# Side-chain substitutions in a minibinder against a DUF1579 protein

The target is a DUF1579 domain-containing protein from Flavobacteriaceae, possibly just one domain of it: MTKTIDSRFVGKWKGSDEGKVIPGQINFWMMHRKINGTFEIIFETHYEDGTAEQFFETGNWYVIDDVFYEYRESDEQTDAYQFEFLSPQIIQFIEINSDNENLYIFKDYKLIEN

The starting binder has 91 residues: MRELTPEEQAEAYDIQNTNVKPIRILVRAAESADVGGKSSEDLMAIFDSLEDAAFERLDNSGLNEVVTKHWKKNARWFRQKLKSAVRKLEQ

This is the structural model for those sequences.
């Protein structure tokens, strides 16, 4: 099937796992998806001891048959997500994995560019 | 995602303190060049040992795939940080 660059995903977005994934830490991110199918993302992880770590990743994103794919250069792995635009500024993602009882669901909130 | 049971939460916090924290300490020490005379090769070997122990524990933990996958991604991020710090120490 053909990879497509769905322009609705382009731009700068922020989000958080709200501490719902890994006990004892909260992750925040700022994602920049570009029209050329690349992305840059900054993660910031906050731990209960009051410290934080920042991580940077790059890669490629694309859509095939209404499934969103994100390829990471750092580990050469691709994640797949179902998605729904709750509004033009809010995307809900559901990670596709083999464990149907445990779904990772998160939202990207678009940063408004002037 | 379903809520973790009290036993799963206790396991996750123990992994955080036993397996994740030493990795964070190693990486921060390397970034601060406070490595007690250890070579770059020594630091990477220590990281490999810590990572192996953490991954083995995660694989045997009974914690769900979302949790274990996210922690493994975190470890890979820490590996990149350590590689950068080691490169600077070799200058």
């Amino acid at each position: 099937m053909t990879k497509t660059i769905d322009s609705r995903f382009v731009g700068k977005w922020k989000g958080s796992d709200e501490g719902k994934v890994i006990p004892g830490q909260i992750n925040f991110w700022m994602m920049h998806r570009k029209i050329n199918g690349t992305f840059e993302i900054i993660f910031e992880t906050h731990y209960e001891d009051g410290t934080a770590e920042q991580f940077f990743e790059t890669g490629n994103w694309y859509v095939i048959d209404d499934v969103f794919y994100e390829y990471r250069e750092s580990d050469e792995q691709t994640d797949a997500y179902q998605f729904e635009f709750l509004s033009p500024q809010i995307i809900q993602f559901i990670e596709i994995n083999s464990d149907n009882e445990n779904l990772y669901i998160f939202k990207d909130y678009k940063l408004i560019e002037n | 995602m379903r809520e973790l049971t009290p036993e799963e939460q206790a396991e996750a916090y123990d992994i955080q303190n036993t397996n994740v924290k030493p990795i964070r300490i190693l990486v921060r020490a390397a970034e601060s060049a406070d490595v007690g005379g250890k070579s770059s090769e020594d630091l990477m070997a220590i990281f490999d040992s810590l990572e192996d122990a953490a991954f083995e524990r995660l694989d045997n933990s009974g914690l769900n795939e979302v949790v274990t996958k996210h922690w493994k991604k975190n470890a890979r991020w820490f590996r990149q940080k350590l590689k950068s710090a080691v490169r600077k120490l070799e200058q």

The site combines strands and loops. The target's Val21, Ile22 and Pro23 form a hydrophobic loop, its Phe43, Tyr47 and Phe55 provide aromatic surfaces, and acidic residues run from Glu48 to Asp99. The binder engages it mainly through helices 1 and 3 and its N-terminal loop.

All structures and binding effects here are computed, not measured. Each variant is compared with the reference, the best design up to that point. Substitutions are always in the binder, and target residues are identified as such.

## 1. Asn64Tyr/Trp77Tyr

Asn64, in a loop, hydrogen-bonds to target Asn102, while Trp77 on helix 3 rests on target Phe43, Phe55 and Glu57. The pair is predicted to be deleterious. Tyr77 keeps those partners, including a hydrogen bond to the glutamate, but Tyr64 only leans against its neighbor. The missing bond at position 64 may contribute.

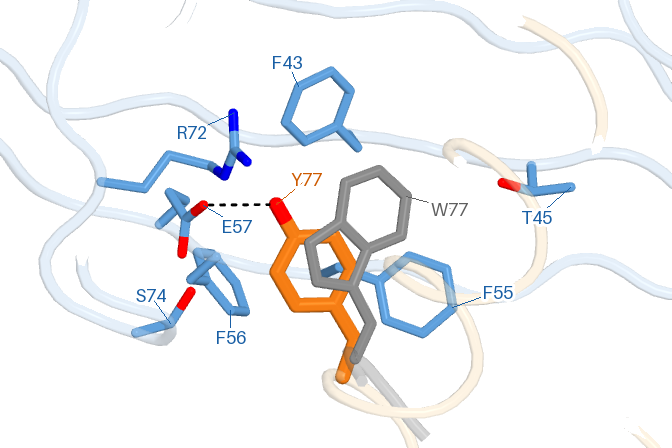
Trp77Tyr near target Phe43, Phe55 and Glu57, with the old side chain gray, the new one orange and target residues blue. Dashes in these pictures mark polar contacts in a single prediction; the discussion ignores those that don't recur across predictions.

## 2. Gln16Leu/Trp71Arg

Gln16 on helix 1 hydrogen-bonds to target Gln25 and the Pro23 backbone, and Trp71 on helix 3 contacts target Ile22. This variant underperforms badly in silico, with no reliable binding mode. Leucine's side chain cannot hydrogen-bond, and arginine brings charge to a hydrophobic contact, so either could be responsible.

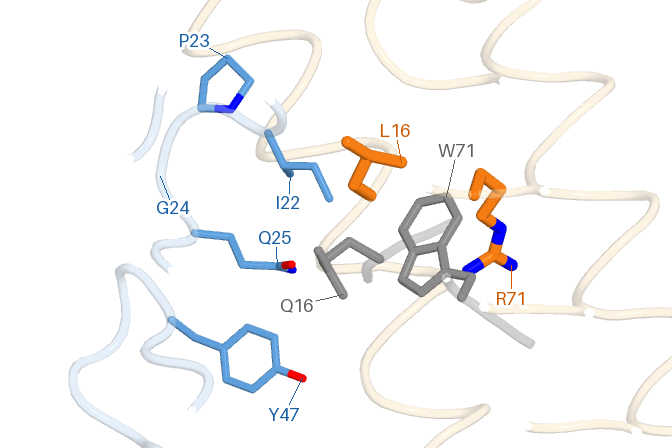
Gln16Leu and Trp71Arg beside target Ile22, Pro23 and Gln25.

## 3. Met1Gln/Leu4Gln

In the N-terminal loop, Met1 lies against target Val21 and pairs its backbone with target Leu103, while Leu4 covers target Pro23. Glutamine at both positions is expected to hurt greatly. The binder can no longer be placed with confidence, perhaps because polar amides make a poor cover for the hydrophobic loop.

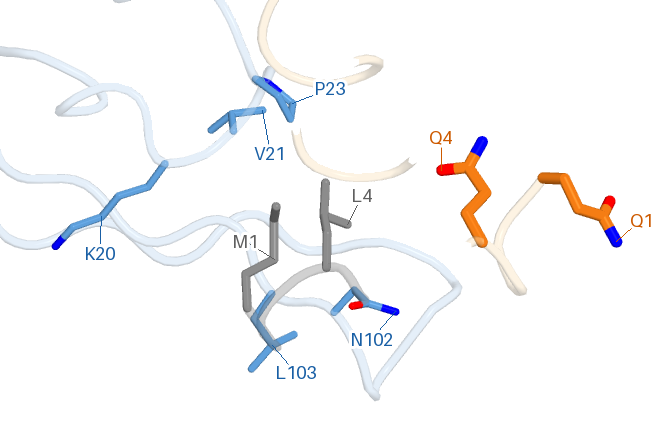
Met1Gln and Leu4Gln, laid onto the reference pose, near target Val21, Pro23 and Leu103.

## 4. Lys69Arg/Lys81Ile

Both lysines are on helix 3. Lys69 forms salt bridges with target Asp79 and Glu95. Lys81 pairs with target Glu53, hydrogen-bonds to the Gln54 backbone and lies across Phe55.

The predicted effect is strongly deleterious. Arg69 reaches only the target's Glu95, and Ile81 retains only the Phe55 contact. Lysine may suit position 81 because it offers a hydrocarbon stem to the ring and a charged tip to the acid.

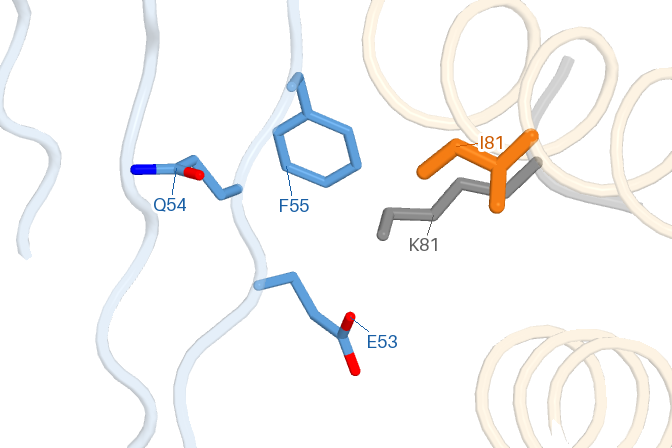
Lys81Ile next to target Glu53, Gln54 and Phe55.

## 5. Arg24Asp/Phe78Arg/Lys81Tyr

Arg24 on helix 1 lies along target Tyr47, pairs with Asp49 and hydrogen-bonds to Thr51. Phe78 and Lys81 both contact target Glu53 and Phe55. In silico, the triple substitution underperforms by a wide margin and yields no dependable pose. Likely costs include an acid facing target Asp49, the loss of Phe78's aromatic packing and the loss of Lys81's charge.

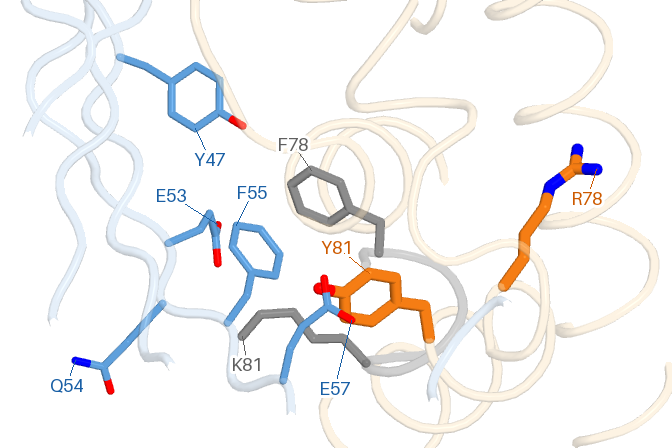
Phe78Arg and Lys81Tyr, laid onto the reference pose, near target Glu53, Gln54 and Phe55.

## 6. Lys73Glu/Gln80Thr

Lys73 on helix 3 forms a salt bridge with target Asp79 but also sits near the positive target Arg72. Gln80 just grazes target Ser74. These changes are expected to hurt. Glu73 ends up close to the target's Asp79, apparently trading one repulsion for another while giving up the salt bridge. Thr80 finds no lasting partner.

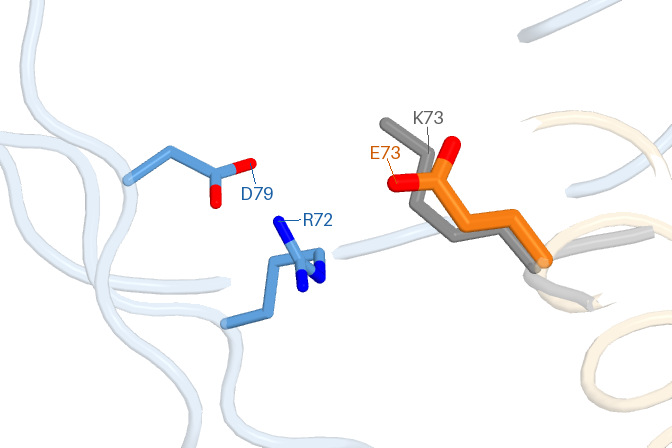
Lys73Glu with target Arg72 and Asp79.

## 7. Arg28Glu/Val66Leu

Arg28 on helix 1 pairs with target Glu53, and Val66 on helix 3 sits against target Asn102 and Tyr104. The model predicts a strongly deleterious result. Glu28 now faces an acid, while Leu66 contacts the target's Val21 and Tyr104. Charge repulsion is the simpler explanation, although the larger leucine could share the blame.

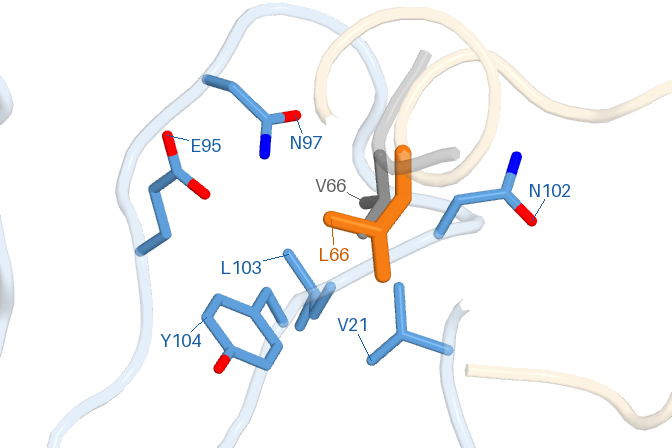
Val66Leu among target Val21, Asn102 and Tyr104.

## 8. Arg24His/Val67Phe

Arg24 spans target Tyr47, Asp49 and Thr51, whereas Val67 on helix 3 only brushes target Val21 and Ile22. This combination is expected to hurt severely, and its placement on the target is uncertain. Histidine is shorter than arginine and mostly uncharged, so it probably cannot serve the same partners. Added bulk at position 67 may also matter.

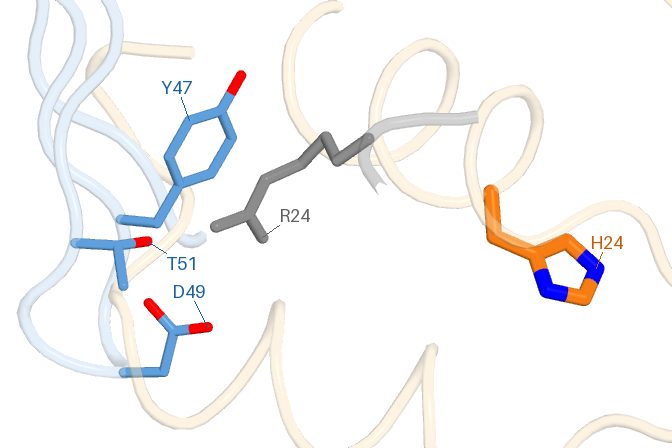
Arg24His, laid onto the reference pose, beside target Tyr47, Asp49 and Thr51.

## 9. Ala12Tyr/Glu65Thr

Ala12 on helix 1 touches target Pro23. Glu65 on helix 3 hydrogen-bonds to target Ser98 and the Asp99 backbone. The variant underperforms in silico.

Tyr12 reaches target Ile22 and hydrogen-bonds to Gln25 and the Pro23 backbone, just as the binder's Gln16 loses those same bonds. The tyrosine may therefore displace an existing interaction rather than add to it. Thr65 bonds to target Asp99 but not Ser98.

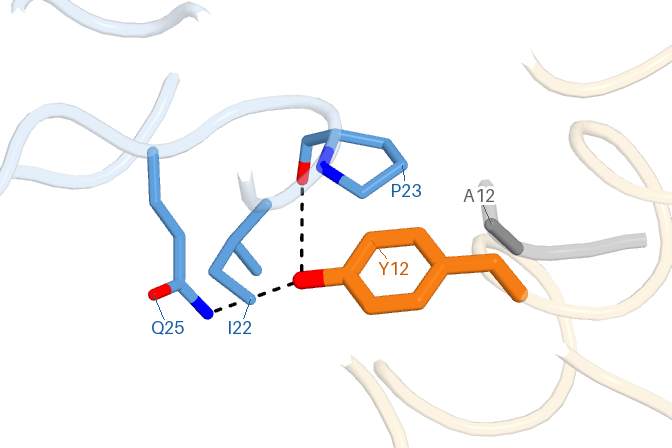
Ala12Tyr against target Ile22, Pro23 and Gln25.

## 10. Tyr13Arg/His70Pro

Tyr13 on helix 1 covers target Pro23 and Gly24 and hydrogen-bonds to Glu48. His70 nestles among target Val21, Ile22 and Tyr104. Together, the substitutions are predicted to be highly deleterious. Arg13 makes a salt bridge with the target's Glu48, but Pro70 keeps only Ile22. Proline is the likelier culprit, since it both removes packing and tends to distort a helix.

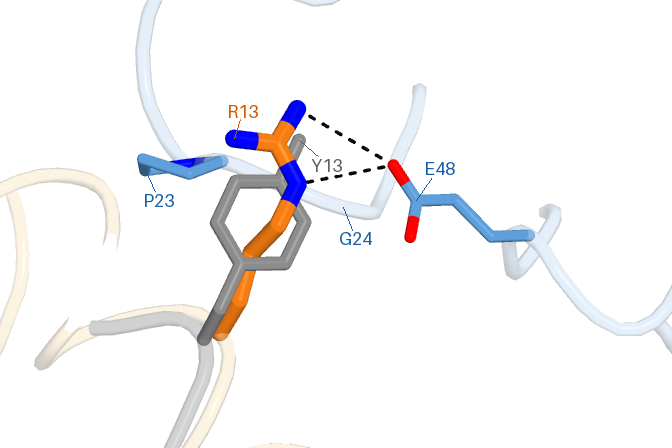
Tyr13Arg near target Pro23, Gly24 and Glu48.

## 11. Lys69Glu/Asn74Val

Lys69 pairs with target Asp79 and Glu95, and Asn74 on helix 3 hydrogen-bonds to target Gln25. Replacing them is expected to hurt substantially. Glu69 makes no stable contact, as one might expect of an acid among acids. Val74 hardly reaches target Phe55, so it seems to surrender a hydrogen bond for little in return.

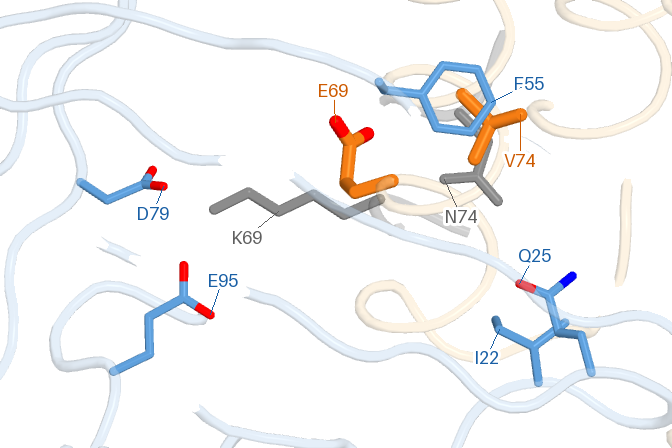
Lys69Glu and Asn74Val with target Gln25, Phe55, Asp79 and Glu95.

## 12. Glu65Lys/Val66Asp/Lys81Ser

Glu65 bonds to target Ser98 and Asp99, Val66 contacts target Asn102 and Tyr104, and Lys81 engages target Glu53 through Phe55. This variant falls far short of the reference in silico. Lys65 and Ser81 scarcely meet the target, and Asp66 exchanges packing for a hydrogen bond to the target's Tyr104 backbone. Evidently a positive charge near an acidic loop does not guarantee a salt bridge.

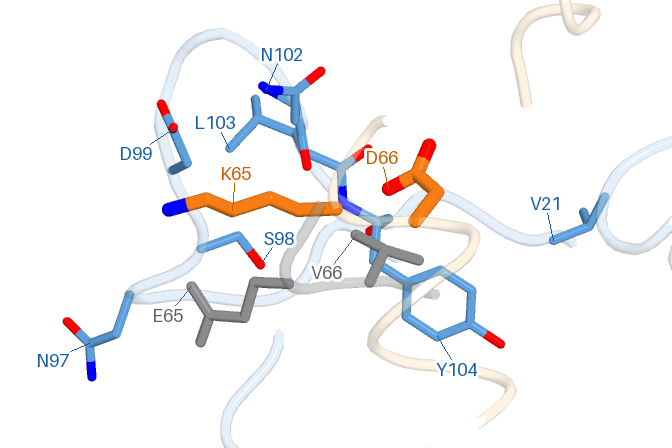
Glu65Lys and Val66Asp near target Ser98, Asp99, Asn102 and Tyr104.

## 13. Asn64Gln/Glu65Asp/Lys81Asn

Asn64 hydrogen-bonds to target Asn102, Glu65 bonds to the neighboring target loop residues Ser98 and Asp99, and Lys81 pairs with target Glu53. The predicted outcome is deleterious.

Gln64 and Asp65 lose their hydrogen bonds, leaving the latter near the like charge of target Asp99. Asn81 keeps the target's Gln54 and Phe55 but has no salt bridge, and binder Lys69 and Lys73 let go of target Asp79. Side-chain length seems to matter even when the chemistry is conserved.

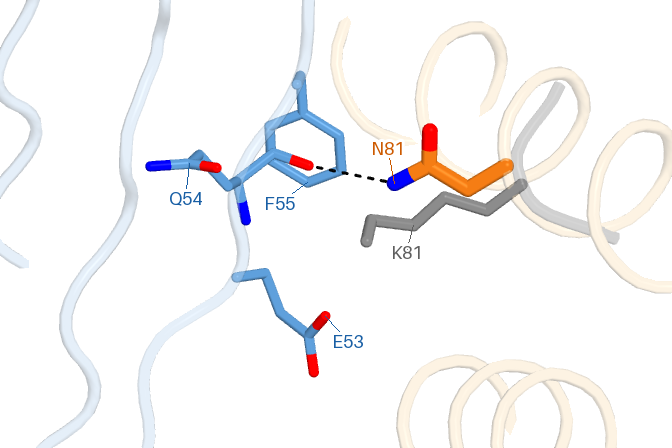
Lys81Asn beside target Glu53, Gln54 and Phe55.

## 14. Tyr13Met/Arg76Phe

Tyr13 hydrogen-bonds to target Glu48, and Arg76 on helix 3 forms a salt bridge with target Asp75. The pair is expected to hurt. Met13 preserves the packing on target Pro23, Gly24 and Glu48, and Phe76 rests on target Ser74 and Asp75. Neither offers a polar partner to its acid, which may explain the decline.

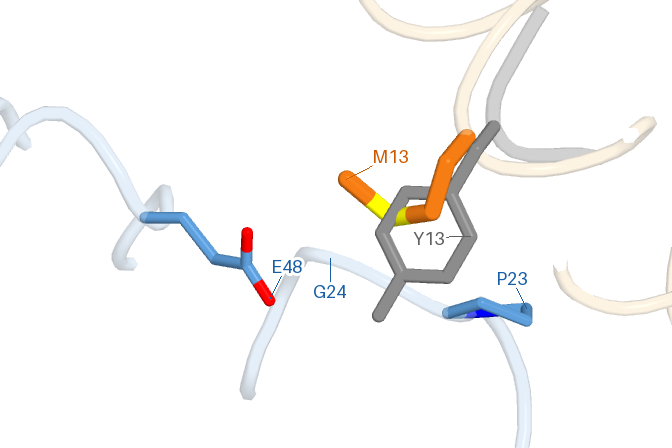
Tyr13Met over target Pro23, Gly24 and Glu48.

## 15. Asn64Leu/Lys69Glu

Asn64 bonds to target Asn102, and Lys69 bridges target Asp79 and Glu95. The changes are predicted to be severely deleterious, leaving no trustworthy model of the complex. Lys69Glu has now fared poorly alongside different substitutions, which suggests that this acidic patch needs a positive partner. Leu64 also lacks asparagine's hydrogen-bonding amide.

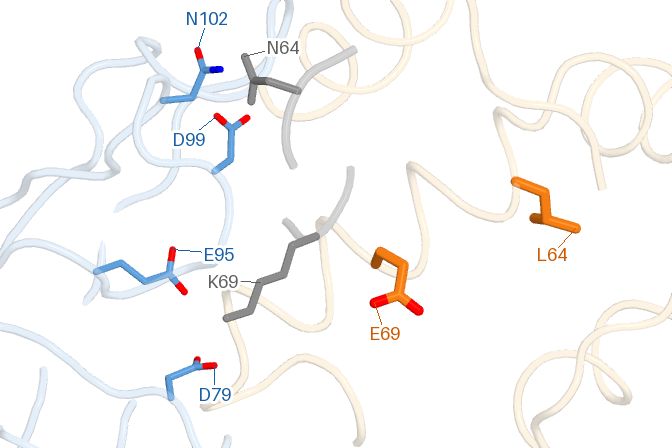
Asn64Leu and Lys69Glu, laid onto the reference pose, near target Asp79, Glu95 and Asn102.

## 16. Tyr13Arg/Asn74Phe/Trp77Met

Tyr13 hydrogen-bonds to target Glu48, Asn74 to target Gln25, and Trp77 to target Glu57 while also resting on Phe43 and Phe55. This variant outperforms the reference in silico and replaces it, so all three substitutions carry forward.

Arg13 forms a salt bridge with target Glu48. Phe74 reaches target Ile22, Asn27 and Phe55, apparently filling space that valine could not. Met77 keeps tryptophan's packing partners without the hydrogen bond, and its flexibility may accommodate the new ring. Credit cannot be divided, but Arg13's presence here strengthens the case against proline in variant 10.

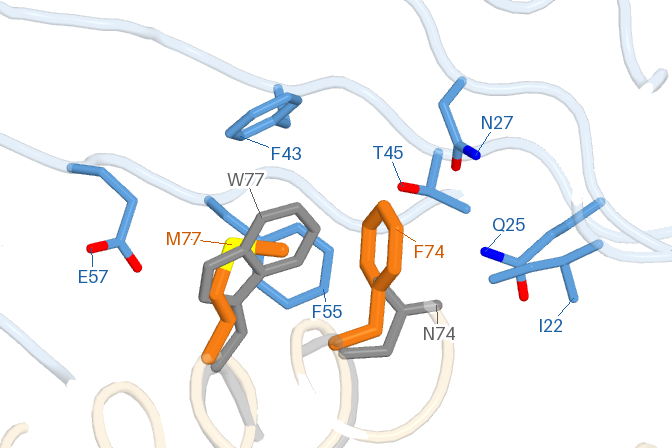
Asn74Phe and Trp77Met among target Ile22, Asn27, Phe43, Phe55 and Glu57.

## 17. Lys21Glu/Val67Phe

The binder's Lys21, on helix 1, lightly touches target Asp49, and Val67 skims the target's Val21, Ile22 and Pro23. Changing both is expected to hurt. Phe67 does settle onto target Ile22 and Pro23, but binder Gln16 loses its bond to that loop's backbone. Glu21 has no steady partner, and binder Arg24 loses its salt bridge to target Asp49. Crowding and extra negative charge are both plausible causes.

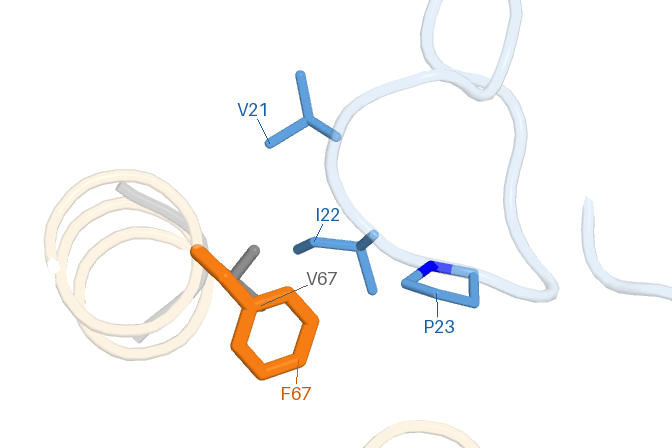
Val67Phe beside target Val21, Ile22 and Pro23.

## 18. Thr68Val/Trp71Phe

Thr68 on helix 3 has no consistent target contact, and Trp71 lies against target Ile22. The pair is predicted to be beneficial, and this variant becomes the reference.

Val68 still has no steady partner and Phe71 still contacts target Ile22, so the local contacts do not explain the gain. Elsewhere, binder Arg13 gains target Pro23, Lys21 pairs with target Asp49, and Glu65 bonds to the target's Asp99 backbone. The smaller ring may let the helices seat a little differently.

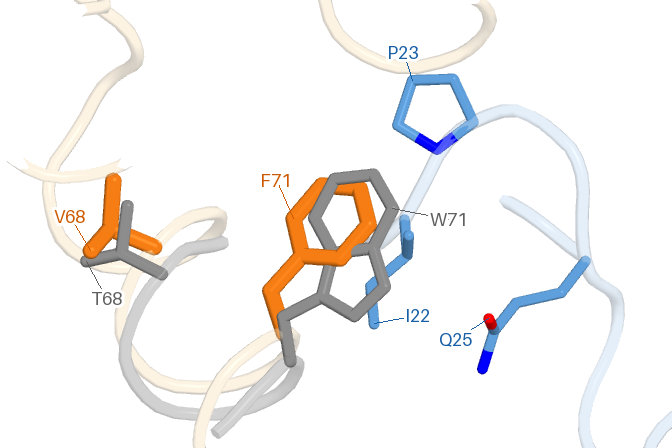
Thr68Val and Trp71Phe with target Ile22, Pro23 and Gln25.

## 19. Leu4Ile/Arg24Tyr/Lys81Arg

Leu4 covers target Pro23, Arg24 engages target Tyr47, Asp49 and Thr51, and Lys81 engages target Glu53 through Phe55. In silico, the variant underperforms heavily. Ile4 and Arg81 preserve their predecessors' contacts, while Tyr24 stays on target Tyr47 but offers Asp49 only a hydrogen bond. The lost charge at position 24 is the leading suspect, though it is not isolated.

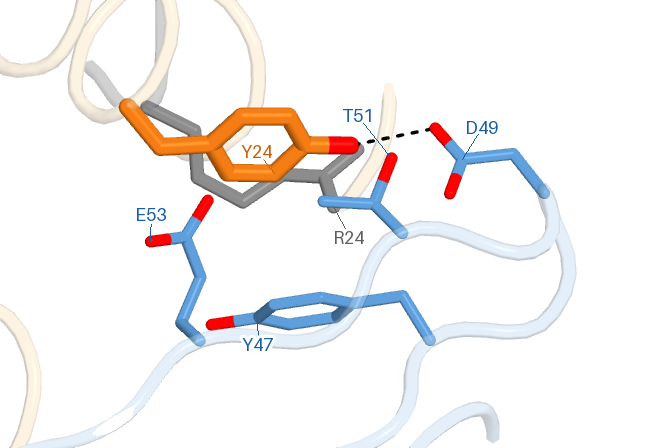
Arg24Tyr near target Tyr47, Asp49 and Thr51.

## What this target wants from a binder

The best design is variant 18, which carries Tyr13Arg/Thr68Val/Trp71Phe/Asn74Phe/Trp77Met. It far outperforms the starting binder in silico and has a confidently modelled interface.

Its sequence is: MRELTPEEQAEARDIQNTNVKPIRILVRAAESADVGGKSSEDLMAIFDSLEDAAFERLDNSGLNEVVVKHFKKFARMFRQKLKSAVRKLEQ

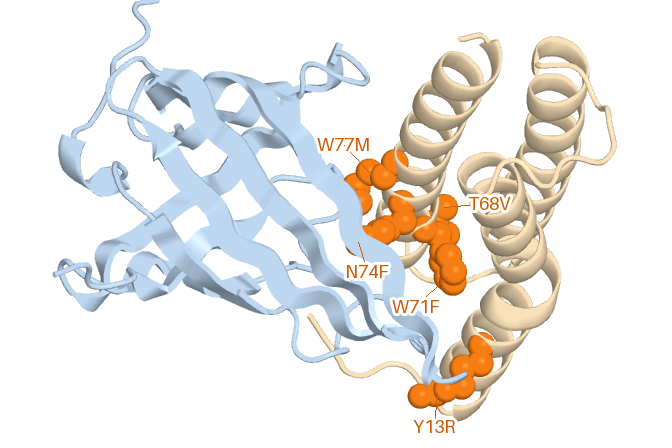
The final complex, with the target pale blue, the binder pale orange and side chains that differ from the start as orange spheres.

The predictions favor a hydrophobic center. The binder's Leu4, Ala12, His70 and Phe71 cover the target's Val21 to Pro23 loop, while Phe74, Met77 and Phe78 gather around target Phe55. Size appears to matter: phenylalanine at 71 and 74 accompanies gains, whereas added bulk at 12, 66 or 67 accompanies losses.

Around that center, they favor long, positive side chains facing the target's acids: Arg13 for Glu48, Lys21 and Arg24 for Asp49, Arg28 and Lys81 for Glu53, and Lys69 for Asp79 and Glu95. They also favor keeping the binder's polar Gln16, Asn64 and Glu65 against the target's loops.

The changes to avoid, according to the predictions, are acids facing acids, polar or charged replacements at hydrophobic contacts, and proline within helix 3. Even conservative swaps at 24, 69 and 81 deserve caution. Because every variant combines substitutions, these preferences for individual positions remain inferences.